Antibody Fv variants against a HEPN domain-containing protein

The target is a HEPN domain-containing protein from Pseudonocardiaceae, and the sequence used here may be a single domain of it. The binding site spans helical surface and neighbouring loops.

Target sequence: MSHPLGPLAHNMTAYAIYATAQAEMRRAYALIDAGNYLGAAEEIDSAARAAEVLVIASEGVDEGRAEHWRRVVHARRRFAERARGRGRGTRVPGGGVCGSPPTARGRGR

Starting antibody Fv: VH: QITLKESGPTLVKPTQTLTLTCTFSGFSLSSDVVAISWIRQPPGKALEWLALIFGSDTKYNNPSLKSRLTVTKDTSKNQVVLTMTNMDPVDTATYYCARLARFFSFGYWGQGTLVTVSS VL: DIQMTQSPSSLSTSVGDRVTITCRASQGINFNLAWYQQKPGKAPKLLIYEISRLQSGVASRFSGSGSGTDFTFTISSLQPEDVATYFCQQINNLPWTFGQGTKLEIK

Backbone model:
Amino acid sequence: MSHPLGPLAHNMTAYAIYATAQAEMRRAYALIDAGNYLGAAEEIDSAARAAEVLVIASEGVDEGRAEHWRRVVHARRRFAERARGRGRGTRVPGGGVCGSPPTARGRGR
Amino acid sequence: QITLKESGPTLVKPTQTLTLTCTFSGFSLSSDVVAISWIRQPPGKALEWLALIFGSDTKYNNPSLKSRLTVTKDTSKNQVVLTMTNMDPVDTATYYCARLARFFSFGYWGQGTLVTVSS
Amino acid sequence: DIQMTQSPSSLSTSVGDRVTITCRASQGINFNLAWYQQKPGKAPKLLIYEISRLQSGVASRFSGSGSGTDFTFTISSLQPEDVATYFCQQINNLPWTFGQGTKLEIK
């Protein structure tokens, strides 16, 4: 089974960065489900920065992995922007970032 | 084409704050996925990694110096700045900025600047 | 922190000789090792990464081998321009750490 990090799966710096970003993405999806779109965008942005590190680490080692992480950076940046856009459209009952969804429960990922 | 150069004071008194600037060309922190690191070498001793900063502002510092180090960037000026508080004679070293390259190695280095900390 | 120990600390040998320098990590670092050359008054130059991969523009007389905790750097036939200090670096764990170096001289 190939690891998403490829040859870097045995580098503890790369692995820690990867694992942290995966946790951030899991939290982002949970925040979206809770209607906290601005909080989700922050987690996604952090995961995008982690992917930038993995681009650099992969260059010259495995160009296929480097290109993969470049695509992940771009995708995560777009996702964060979409989440921010949705968060700005959400009413803020206390003057802070509001994570409350409208009354609908059918909001998907 | 890729160049880096360190600038700042060469003599600092104990307890003072050191500020060094890395000015680079041949790449951009805004358009490239790159990182700049600070590394120092006390006379006759091993290199010591200090800090790393990405264009995204992601940062990693050597924990042995954690509260003393600040790294910032000015993307429009192609500069990265190291600030190090409470300097001591043991901090006397040549300070380098370097670009992080493949496999977390350092393929591009500035010429270095010797900073002497003495009364 | 992972300590990197180099041996020998200095070495004096003749042009054309084979040079061997070792580096030992205080714990396993897999293949996450680089070698640098530094001449007096100059910044380090990357020679080898990932134990044995030559950096672009580096002469083929330089090579590296090893695994785990024990690593070897070799110059197959010493040239006058190879007089320098050589360092290993582990890149497995932050903080990344360097060996203290081996000073190479010609007799």

Binder residues are marked HC (heavy chain) or LC (light chain) and numbered sequentially along each chain; unmarked residues are the target's. Nothing here has been measured: all structures and effects on binding are computed predictions.

At the start, the heavy chain covers the target's helices, with HC Val33 and HC Phe54 against Ile56, and HC Phe104 against Ala14, Val53 and Ala57. The light chain hydrogen-bonds to the stretch from His10 to Thr13. Each design is made from, and compared with, the best so far, called the parent.

1. LC Asn32→Val gives a binder predicted to be poorer than the parent. In CDR-L1, the asparagine hydrogen-bonds to the His10 backbone and to Asn11, which it also rests against. Valine's side chain cannot form hydrogen bonds, a plausible reason for the loss, although the variant has no reliable modelled pose. The asparagine stays.

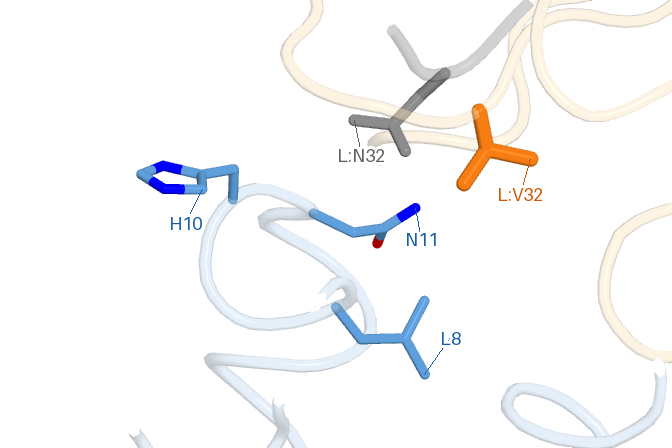
LC Asn32→Val, overlaid on the parent's pose, with the old side chain gray, the new one orange and target Leu8, His10 and Asn11 blue. These views use one predicted model apiece and draw its polar contacts as dashes; the text follows the consensus of the predictions, so the two can differ.

2. With HC Val34→Ile, interaction with the target is expected to be disfavoured. This CDR-H1 valine only grazes Ile56, and the variant cannot be placed on the target with confidence. So slight a contact does not explain the result. The swap is dropped.

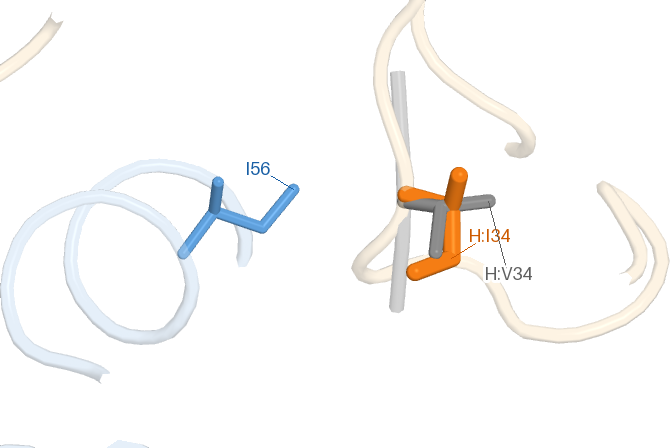
HC Val34→Ile beside target Ile56.

3. HC Val33→Tyr is computed to enhance affinity. The valine, also in CDR-H1, lies against Glu52, Val55 and Ile56. Tyrosine keeps these contacts and reaches Arg70 as well, so the gain probably comes from its longer aromatic side chain covering more of the helical surface. This design becomes the parent.

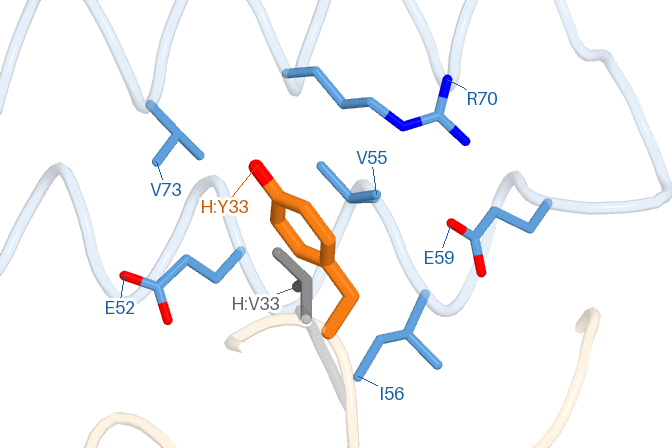
HC Val33→Tyr with target Glu52, Val55, Ile56 and Arg70.

4. LC Asn32→His yields a poorer predicted binder than the parent. Histidine can form hydrogen bonds, but its ring is bulkier than an amide and may not reproduce the asparagine's bonds to His10 and Asn11. No dependable pose emerges to check this, though the result suggests that polarity alone is insufficient here. The parent stands.

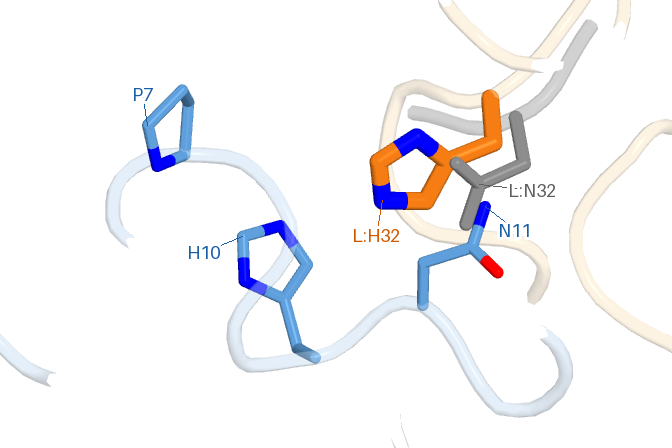
LC Asn32→His near target Pro7, His10 and Asn11.

5. Under HC Phe104→Ile, the modelled interaction is strongly disfavoured. This CDR-H3 phenylalanine bridges the site, touching Asn11, Thr13 and Ala14 on one side and Val53 and Ala57 on the other. Isoleucine is hydrophobic too, but being smaller and branched, it probably cannot fill the space of a flat ring. The variant's pose is uncertain, and the phenylalanine is kept.

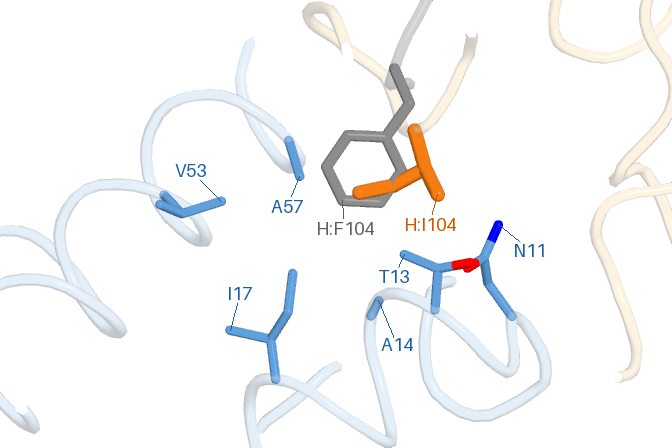
HC Phe104→Ile among target Asn11, Thr13, Ala14, Ile17, Val53 and Ala57.

6. HC Gly55→Ser is predicted to be an affinity-enhancing swap. Neither residue makes a lasting contact with the target from this CDR-H2 position, so the contacts offer no explanation. Serine allows fewer backbone conformations than glycine and might steady the loop that carries HC Phe54. The swap is carried forward.

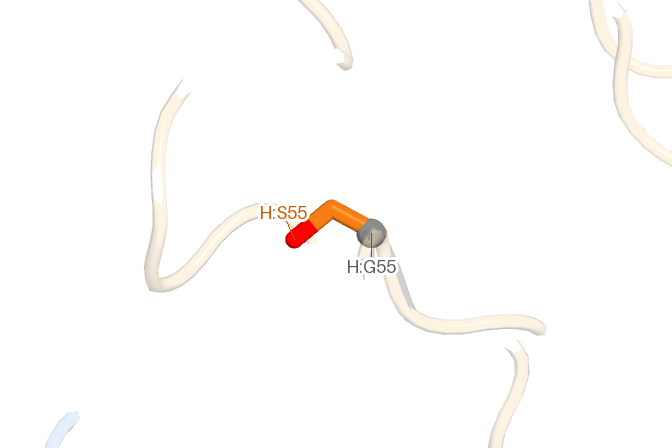
HC Gly55→Ser, with no target residue close enough to be drawn.

7. HC Arg102→Gly makes a binder expected to be better than the parent. The CDR-H3 arginine leans on Gly60, whereas glycine only brushes Ile56, Ala57, Glu59 and Val61. Elsewhere, HC Leu100 eases off Ile56, and HC Asp32 loses both a salt bridge with Arg77 and a close approach to the like-charged Glu52. These changes do not clearly account for the gain; perhaps the loop settles more easily without a long, charged side chain. This is the new parent.

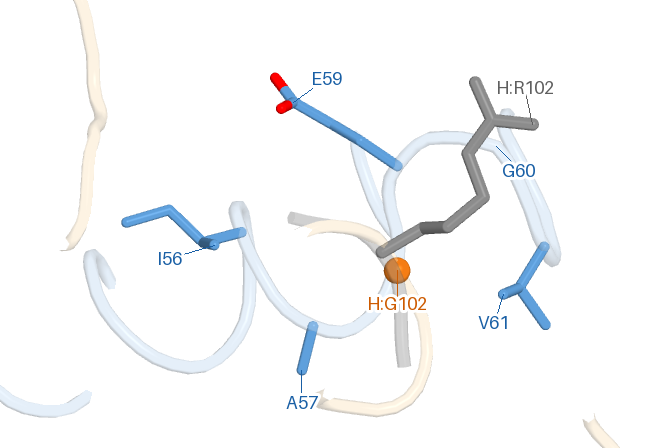
HC Arg102→Gly with target Ile56, Ala57, Glu59, Gly60 and Val61.

8. With HC Phe103→Lys, the computed interaction is essentially unaffected. In the parent, this CDR-H3 ring touches Pro7, Leu8 and Val61, while its backbone hydrogen-bonds to that of Ala57. Lysine retains all but the Pro7 contact, and LC Tyr49 comes to rest on Val61. The position apparently does not require an aromatic ring. The swap is not adopted.

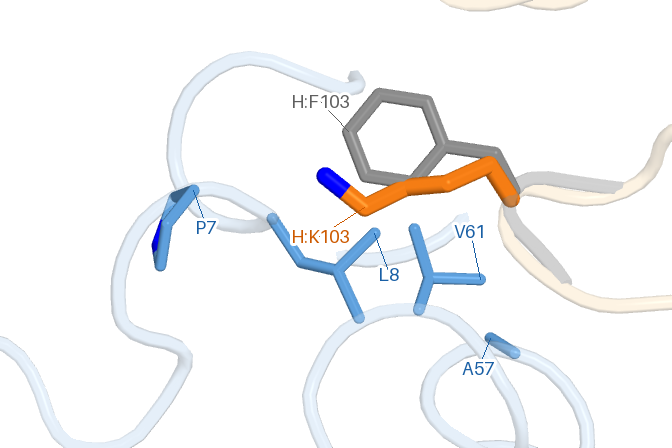
HC Phe103→Lys with target Pro7, Leu8, Ala57 and Val61.

9. HC Phe54→Trp + LC Asn32→Thr sharply reduces predicted affinity. The CDR-H2 phenylalanine sits on Val53 and Ile56, where the larger tryptophan may not fit, and threonine may be too short to make the asparagine's hydrogen bonds to His10 and Asn11. The complex cannot be modelled confidently. The result agrees with designs 1 and 4, but neither swap is tested alone, so the loss cannot be assigned. Both are dropped.

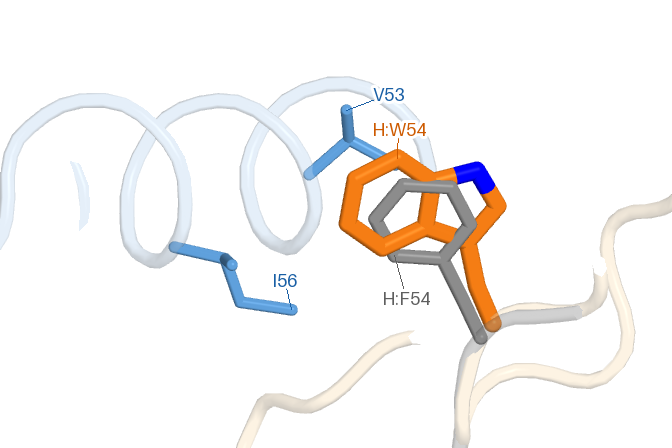
HC Phe54→Trp beside target Val53 and Ile56.

10. LC Asn93→Ser gives a binder predicted to be on par with the parent. Either residue in this CDR-L3 position makes only glancing contact with Met12 and Thr13, which may be why one small polar side chain can replace another. HC Ser56 picks up a contact with Glu52, to no evident benefit. The parent is unchanged.

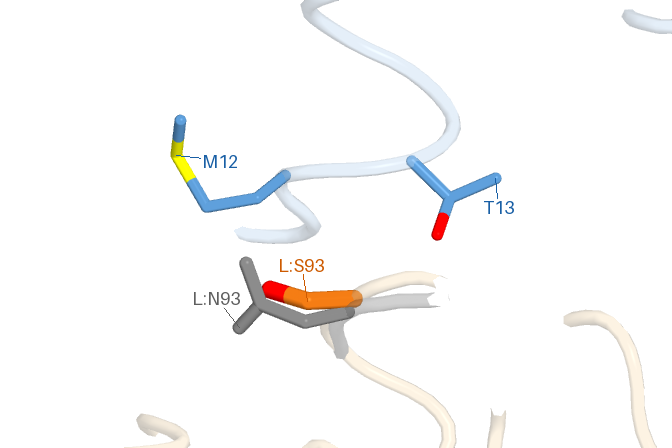
LC Asn93→Ser near target Met12 and Thr13.

11. Under LC Asn92→Asp, interaction with the target is expected to stay about the same. This CDR-L3 residue hydrogen-bonds through its backbone to Met12 and Thr13, while its side chain lies against Met12 and bonds to that residue's backbone. Aspartate has nearly the same shape and preserves all of this, suggesting that geometry matters more than charge here. The asparagine is retained.

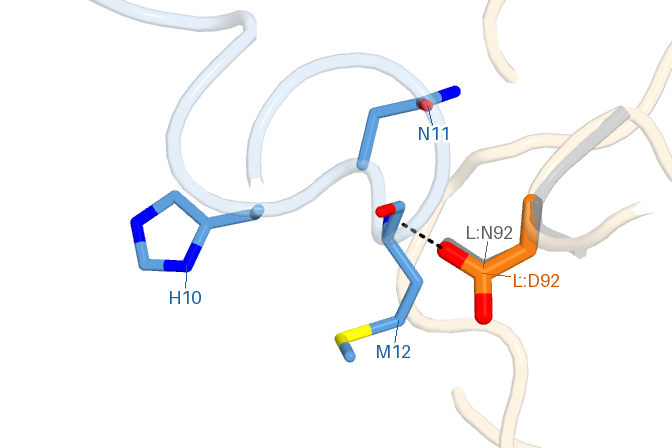
LC Asn92→Asp with target His10, Asn11 and Met12.

12. HC Ser56→Thr + HC Leu100→Ile is modelled as an affinity-reducing change. In CDR-H2, threonine keeps the serine's contact with Arg49 and adds Glu52. In CDR-H3, isoleucine skims Ile56 just as the parent's leucine does. The contacts leave the loss unexplained. Both swaps introduce branching next to the backbone, which could strain either loop, and neither is kept.

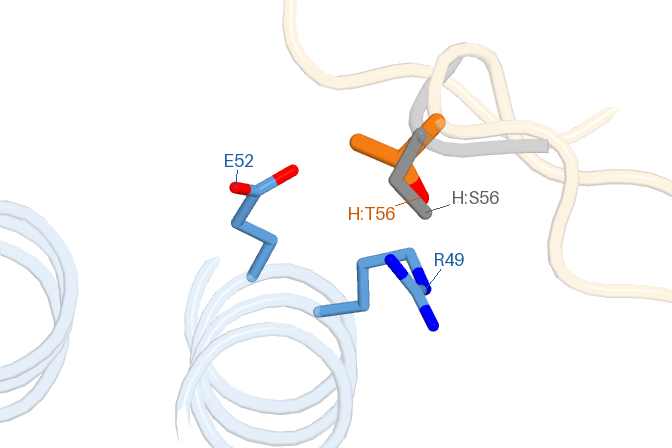
HC Ser56→Thr beside target Arg49 and Glu52.

13. HC Phe103→Gly + LC Ile91→Thr produces a far better predicted binder than the parent. Glycine gives up the ring's contacts with Pro7, Leu8 and Val61 but holds the backbone hydrogen bond to Ala57. In CDR-L3, threonine keeps the isoleucine's backbone bond to Asn11. Meanwhile HC Leu100 settles back onto Ile56, and HC Asp32 regains its salt bridge with Arg77, along with its proximity to Glu52. Removing bulk may let the loops seat more closely, but neither swap can be credited separately. Both pass into the new parent.

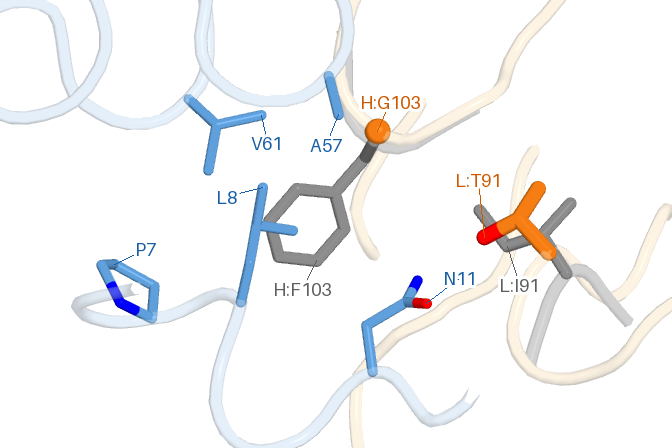
HC Phe103→Gly + LC Ile91→Thr with target Pro7, Leu8, Asn11, Ala57 and Val61.

14. With HC Ala101→Met + LC Thr91→Leu, interaction is computed to be disfavoured. Methionine in CDR-H3 hardly reaches Ile56, like the alanine before it, and leucine keeps the backbone bond to Asn11. HC Ser56 gains contact with Glu52 and LC Phe31 with Pro7, but HC Leu100 loosens from Ile56, and HC Asp32 parts from Arg77 and Glu52. Added bulk at either position may disturb the seating reached in design 13. The pair is discarded.

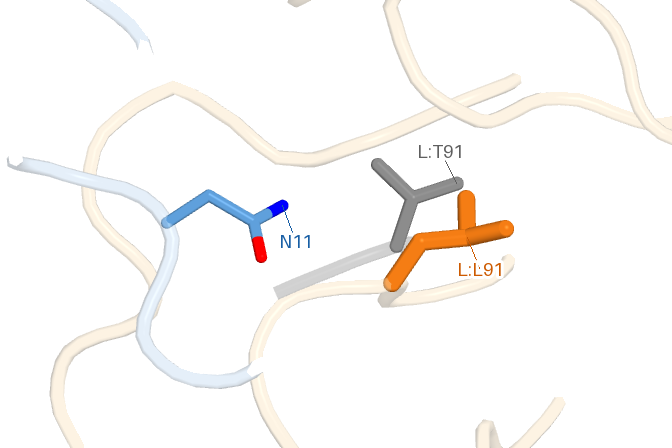
LC Thr91→Leu beside target Asn11.

15. LC Arg53→Met is predicted to be roughly neutral for affinity. The CDR-L2 arginine rests on Val61 and hydrogen-bonds to its backbone, whereas methionine merely grazes Gly60. The backbone bond from LC Leu94 to Thr13 also disappears. These contacts seem to contribute little, a reminder that a modelled hydrogen bond need not add net binding energy. The arginine stays.

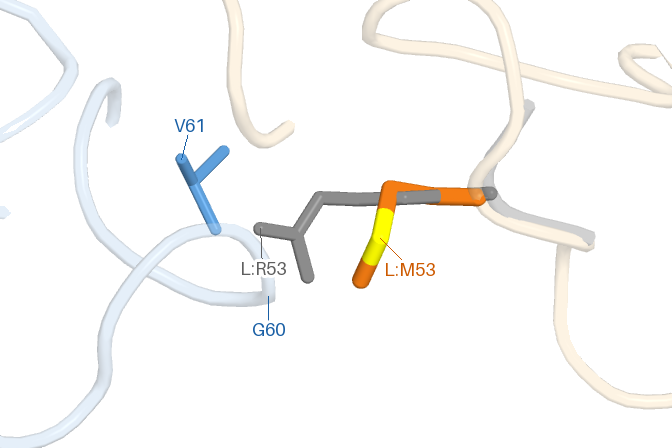
LC Arg53→Met near target Gly60 and Val61.

The best of the series is design 13, predicted to bind far better than the start and modelled with a confident interface. It carries HC Val33→Tyr + HC Gly55→Ser + HC Arg102→Gly + HC Phe103→Gly + LC Ile91→Thr.

Final sequence: VH: QITLKESGPTLVKPTQTLTLTCTFSGFSLSSDYVAISWIRQPPGKALEWLALIFSSDTKYNNPSLKSRLTVTKDTSKNQVVLTMTNMDPVDTATYYCARLAGGFSFGYWGQGTLVTVSS VL: DIQMTQSPSSLSTSVGDRVTITCRASQGINFNLAWYQQKPGKAPKLLIYEISRLQSGVASRFSGSGSGTDFTFTISSLQPEDVATYFCQQTNNLPWTFGQGTKLEIK

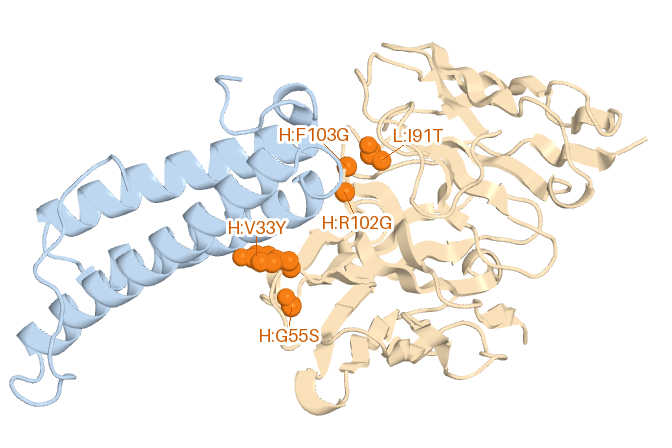
The whole final complex, with the target pale blue, the binder pale orange and the side chains that differ from the start as orange spheres.

For this target, the predictions favour aromatic side chains on the helical surface: HC Phe104 between Ala14 and Ala57, HC Tyr33 stretching from Ile56 to Arg70, and HC Phe54 on Val53 and Ile56. Along His10 to Thr13, they favour well-placed hydrogen bonds, notably from the amide of LC Asn32. LC Asn30, LC Trp96 and the CDR-L3 backbone complete that network, with either asparagine or aspartate serving at LC 92.

Around these anchors, the predictions prefer small residues: serine at HC 55, glycine at HC 102, and, as a pair, glycine at HC 103 with threonine at LC 91, both of which bond to the target through their backbones. They argue against exchanging the HC Phe104 ring for a branched aliphatic side chain, replacing LC Asn32, or enlarging HC 101 and LC 91 together. Even conservative swaps with little target contact, such as HC Val34→Ile, can lower predicted affinity.